The target is an ArsR family transcriptional regulator from Halobacteria, possibly just one domain of it.

Target sequence: MGDSEDSDDERDDTGKFTEKYPASAFLDALRNLGGAAGTADVADEIGCPQRTAYHRLSNLRDDGQIDSRQVGGAMLWVVENGG

Starting nanobody, numbered sequentially along the chain: QVQLQESGGGLVQAGGSLRLSCAASERTHSPPVFGWFRQGPGKEREFAAAIHWILGDTYYADSVKGRFTISRDNDKNTVYLQMNSLKPDDTAVYYCAARRSARGRDYPKEEDYAYWGQGTQVTVSS

Nothing here is measured in a lab: every structure and every outcome is a computer prediction.

## Candidate 1

Is the binder swap L55→W predicted to harm or help the complex? It harms it. In CDR2, L55 only grazes the target's K20, P22, A25 and I46, and with tryptophan the binder cannot be placed reliably. The large ring may not fit this edge, so the starting sequence remains the working design.

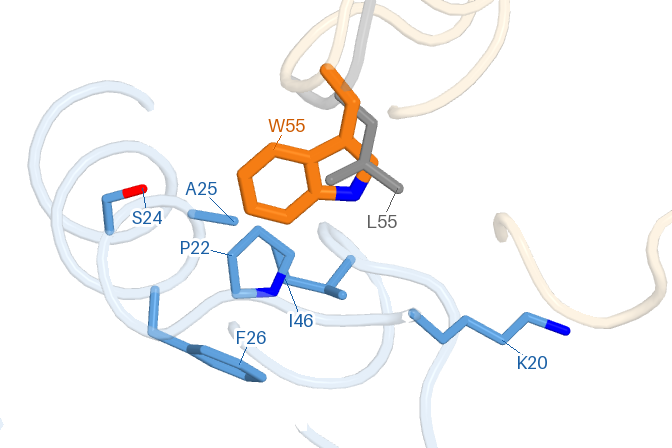
L55→W laid onto the earlier pose near target K20, P22, A25 and I46, with the old side chain gray, the new one orange and target residues blue. These views use one predicted model apiece and draw its polar contacts as dashes; only those that persist from model to model count as bonds in the text.

## Candidate 2

What affinity change is expected from P32→H with R103→G? A decrease. The binder's P32, in CDR1, rests against target E45. R103, in CDR3, touches target D44 and G47, forming a salt bridge with D44 and a hydrogen bond to the backbone of C48. Glycine can supply no such side-chain contacts, but either swap could explain the uncertain pose. Both are dropped.

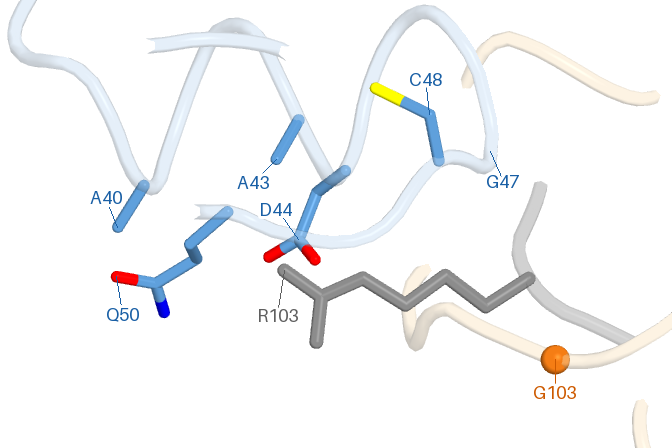
R103→G laid onto the earlier pose near target D44, G47 and C48.

## Candidate 3

Do the predictions show gain, loss or no change from P32→S with L55→F? Loss. Serine removes the proline ring beside target E45, while phenylalanine adds bulk near target A25 and I46. No dependable pose emerges, the two effects cannot be separated, and neither swap is kept.

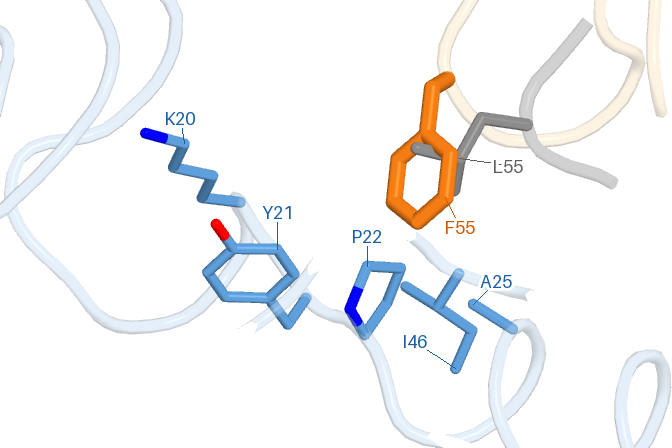
L55→F beside target K20, Y21, P22, A25 and I46.

## Candidate 4

Are H52→Y and A102→T harmful or helpful to the modelled complex? Harmful. H52, in CDR2, lies against target I46 and hydrogen-bonds to its backbone, while A102, in CDR3, bonds backbone to backbone with target D44. The variant's placement is unclear. Either larger side chain might disturb these close approaches, and both are discarded.

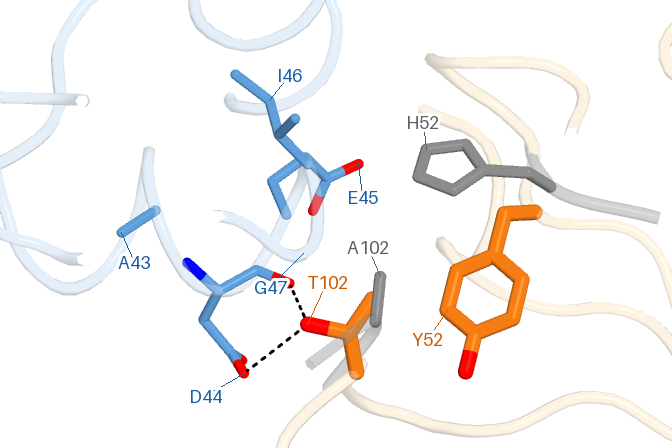
H52→Y and A102→T near target D44, E45, I46 and G47.

## Candidate 5

How is affinity expected to change with H29→Y and I54→F? It increases. In CDR1, H29 touches target N32 and L33, whereas tyrosine touches only N32. In CDR2, phenylalanine keeps isoleucine's contacts with target A25, D28, A29 and I46 and adds N32 and E45, so its broad ring plausibly covers these helices more fully.

Elsewhere, the binder's L55 settles against target I46, R105 bonds to that residue's backbone, and R103 loses touch with target G47. The credit cannot be divided here, and both swaps enter the working design.

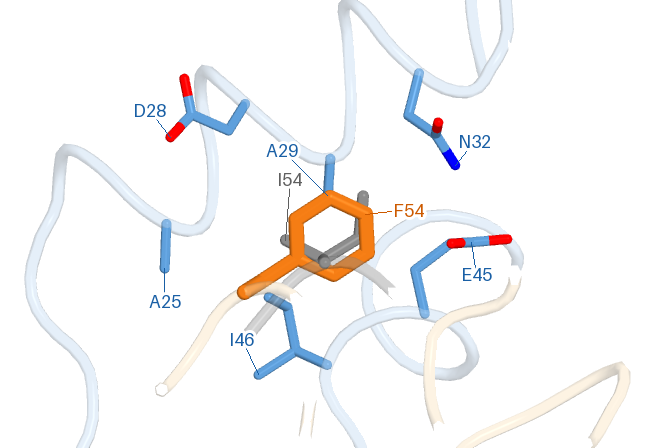
I54→F among target A25, D28, A29, N32, E45 and I46.

## Candidate 6

Is a gain, a loss or no change predicted for Y29→F with F54→L? A loss. One swap removes the hydroxyl from the ring beside target N32, and the other shrinks the side chain spanning target A25 through I46. Either could be why the pose becomes doubtful. Y29 and F54 stay.

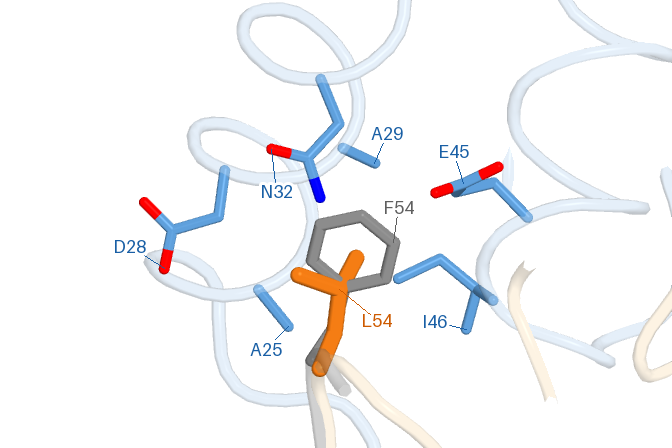
F54→L among target A25, D28, A29, N32, E45 and I46.

## Candidate 7

Does S30→A harm or help the predicted complex? It harms it greatly, leaving no trustworthy pose. S30, in CDR1, hydrogen-bonds to target N32 through its own backbone, which alanine also has, so that contact does not explain the result. Perhaps the serine hydroxyl helps shape the loop. Serine stays.

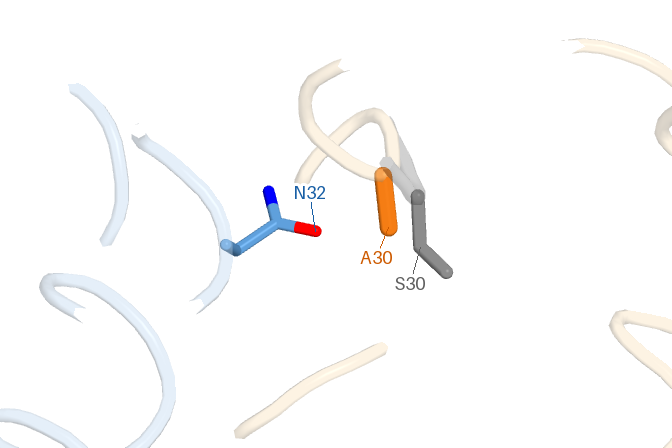
S30→A laid onto the earlier pose beside target N32.

## Candidate 8

What is the expected affinity change for H52→I? A large decrease, with the binder's position unresolved. Isoleucine is a greasy neighbor for target I46, but its side chain cannot replace histidine's hydrogen bond to that residue's backbone. This suggests the site needs a well-placed polar group, and the swap is rejected.

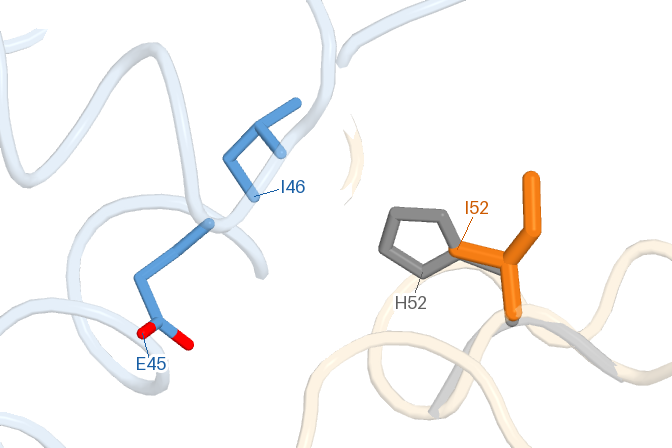
H52→I laid onto the earlier pose near target E45 and I46.

## Candidate 9

Gain, loss or no change in predicted binding from H52→R? Gain. Arginine gives up histidine's contacts with target I46 and hydrogen-bonds to the backbone of target G47 instead. The binder's R105 also loses its bond to I46. A long, flexible donor may reach this backbone more comfortably than a ring does, and positive charge may suit the acidic surroundings. R52 joins the working design.

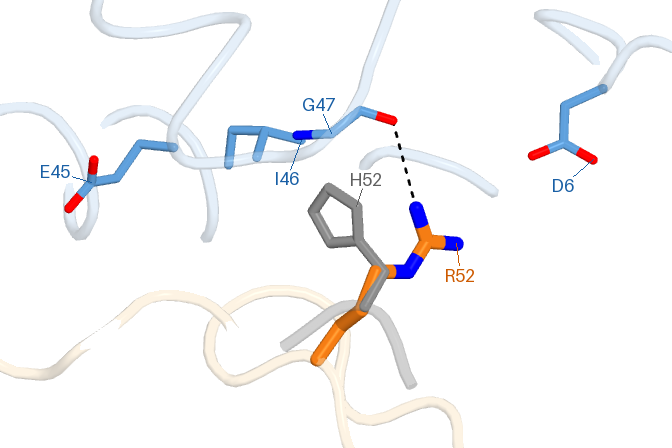
H52→R near target D6, E45, I46 and G47.

## Candidate 10

Are F54→V and L55→Y predicted to be harmful or helpful? Very harmful. By now F54 covers target D28, A29, N32, E45 and I46, and L55 sits against target Y21 and I46. The variant has no convincing pose. Valine may leave a gap, tyrosine may crowd its neighbors, or both, and neither is adopted.

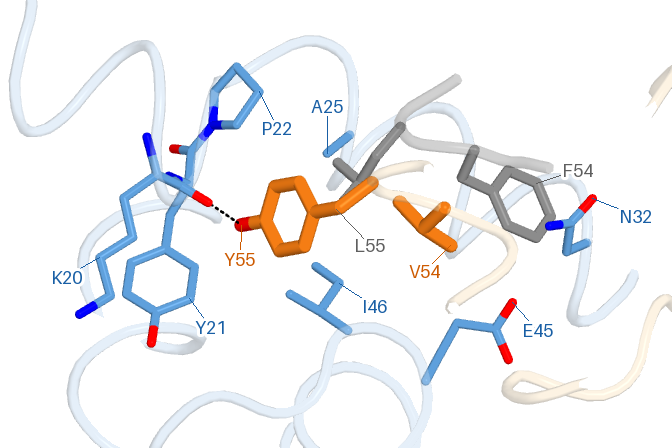
F54→V and L55→Y near target Y21, A25, N32, E45 and I46.

## Candidate 11

What happens to the expected affinity with Y29→H, a return to the starting residue? It decreases. Both rings touch target N32, so the contacts alone do not show why, though tyrosine may offer a broader surface. This single swap supports a contribution from Y29 itself, and tyrosine remains.

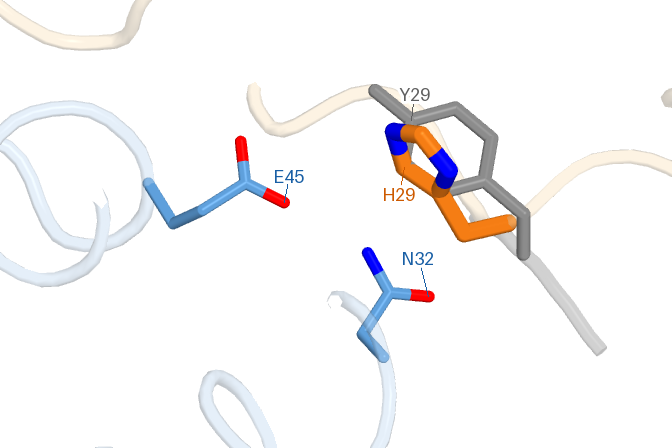
Y29→H near target N32 and E45.

## Candidate 12

Does S101→D bring a predicted gain, loss or no change? A gain. In CDR3, S101 hydrogen-bonds to the backbone of target D44, whereas aspartate simply lies against that residue. Trading a hydrogen bond for neighboring negative charges would normally look unfavorable, so the contacts leave this result unexplained. D101 is carried forward.

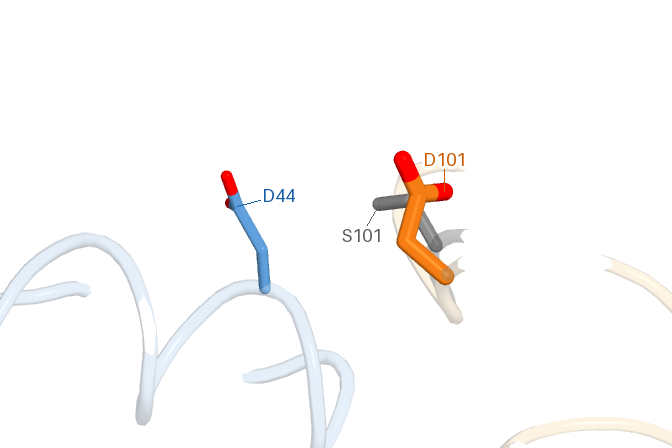
S101→D beside target D44.

## Candidate 13

Do P32→G and D101→N harm or help the modelled complex? They harm it severely. Glycine only brushes target E45, where proline sits snugly, while asparagine keeps aspartate's contact with target D44. A looser CDR1 is one possible cause, but the lost charge at binder position 101 could matter too. Both swaps are dropped.

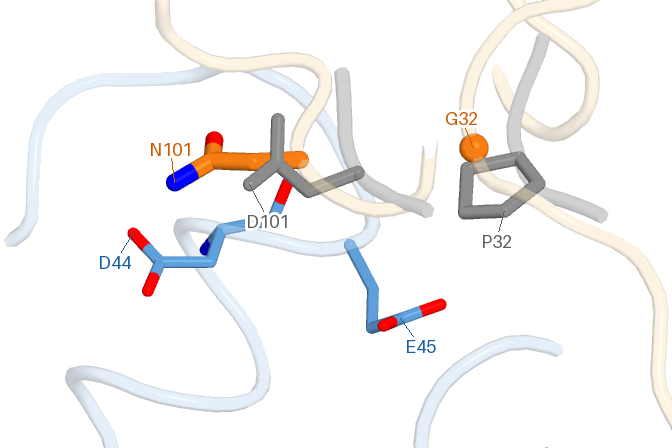
P32→G and D101→N near target D44 and E45.

## Candidate 14

What affinity change is expected for Y29→V with L55→F? A large decrease, and the pose is unreliable. Valine removes the ring beside target N32, and phenylalanine enlarges the side chain against target Y21 and I46. Every aromatic residue tried at binder position 55 has been in a losing candidate, though only tryptophan was tried alone. The working design is unchanged.

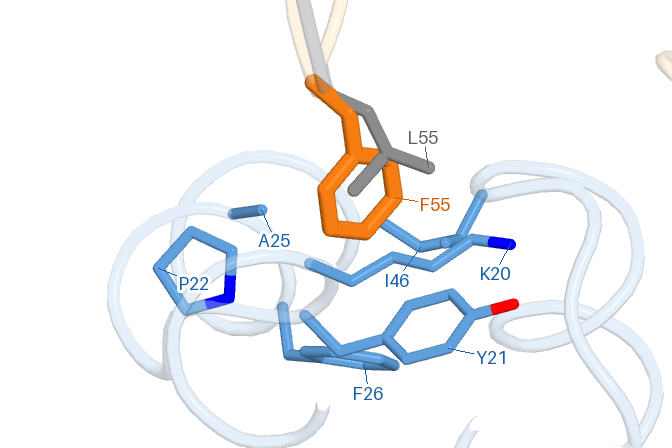
L55→F laid onto the earlier pose near target Y21, P22, A25 and I46.

## Candidate 15

With R52 and D101 now in place, is S30→A a predicted gain, loss or no change? A large loss. Serine's backbone still bonds to target N32, and alanine again leaves the pose in doubt. The repeat suggests that the hydroxyl matters in a way the interface contacts do not reveal, so S30 is retained.

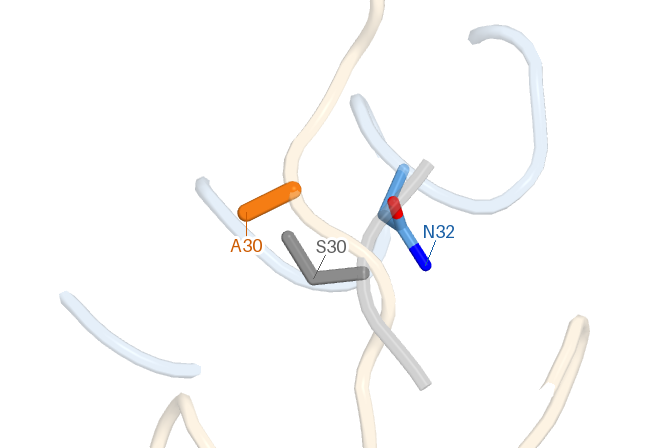
S30→A beside target N32.

## Candidate 16

Are F34→Y in CDR1 and P108→Y in CDR3 harmful or helpful in the prediction? Helpful. Neither position touches the target consistently, before or after, so direct contacts offer no explanation. The tyrosines may support the binding loops from within the nanobody, but neither is tested alone. Both enter the working design.

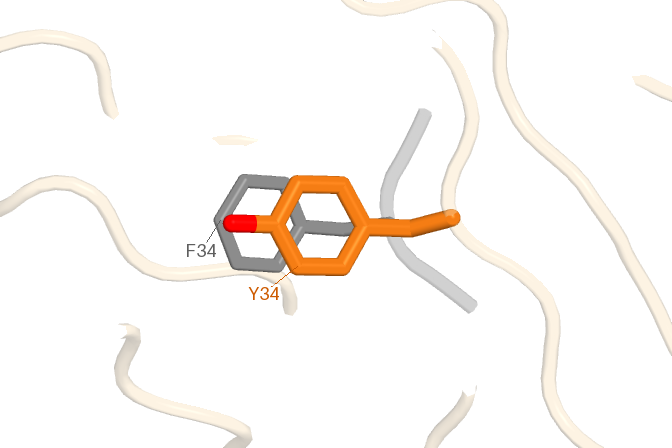
F34→Y, with no target residue close enough to be drawn.

## Candidate 17

What is the expected affinity change for R103→T? None to speak of. Arginine at this stage only rests against target D44, without its original salt bridge, and threonine makes the same contact. A long, charged side chain therefore seems unnecessary here. With nothing gained, R103 stays.

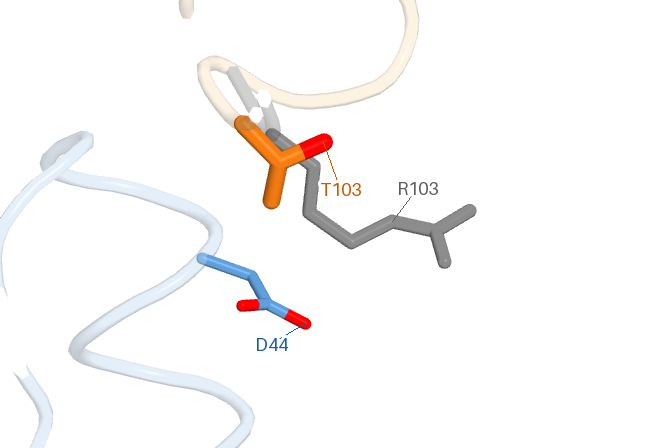
R103→T beside target D44.

## The resulting design

Candidate 16 is the best overall, carrying H29→Y, F34→Y, H52→R, I54→F, S101→D and P108→Y. It is predicted to bind far better than the start, with a confidently modelled interface.

Final sequence: QVQLQESGGGLVQAGGSLRLSCAASERTYSPPVYGWFRQGPGKEREFAAAIRWFLGDTYYADSVKGRFTISRDNDKNTVYLQMNSLKPDDTAVYYCAARRDARGRDYYKEEDYAYWGQGTQVTVSS

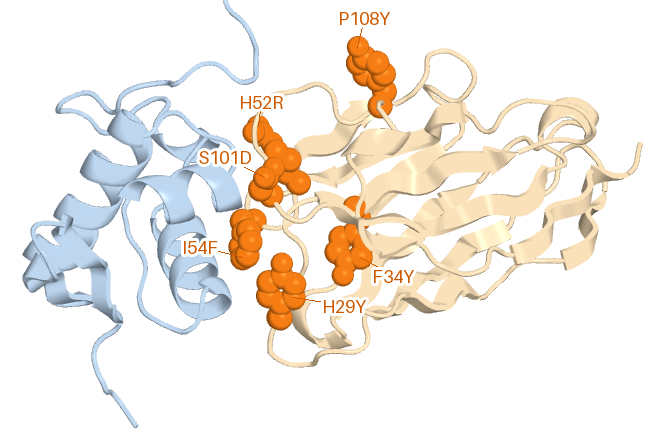
The whole final complex, with the target pale blue, the binder pale orange and the side chains that differ from the start as orange spheres.

## What this target wants

The predictions favor a binder that covers the target's helical surface from D28 to N32 and grips the stretch from D44 to G47. In CDR1, they favor Y29 against target N32, serine at position 30, and P32 against target E45. In CDR2, they favor the long donor R52 reaching the backbone of target G47, the broad ring of F54 across both helices, and the moderate bulk of L55 against target Y21 and I46.

In CDR3, they favor D101 beside target D44, with A102 bonding to the same residue backbone to backbone. Position 103 accepts arginine or threonine, and R105 forms a salt bridge with target D6, although no swap tests its worth. The Y34 and Y108 pair is favored without steady target contact.

The clearest things to avoid, each predicted to weaken binding on its own, are alanine at binder position 30, isoleucine at 52, tryptophan at 55 and histidine at 29. Replacing P32, shrinking F54 and putting other rings at 55 also look unfavorable, but that evidence comes only from paired swaps.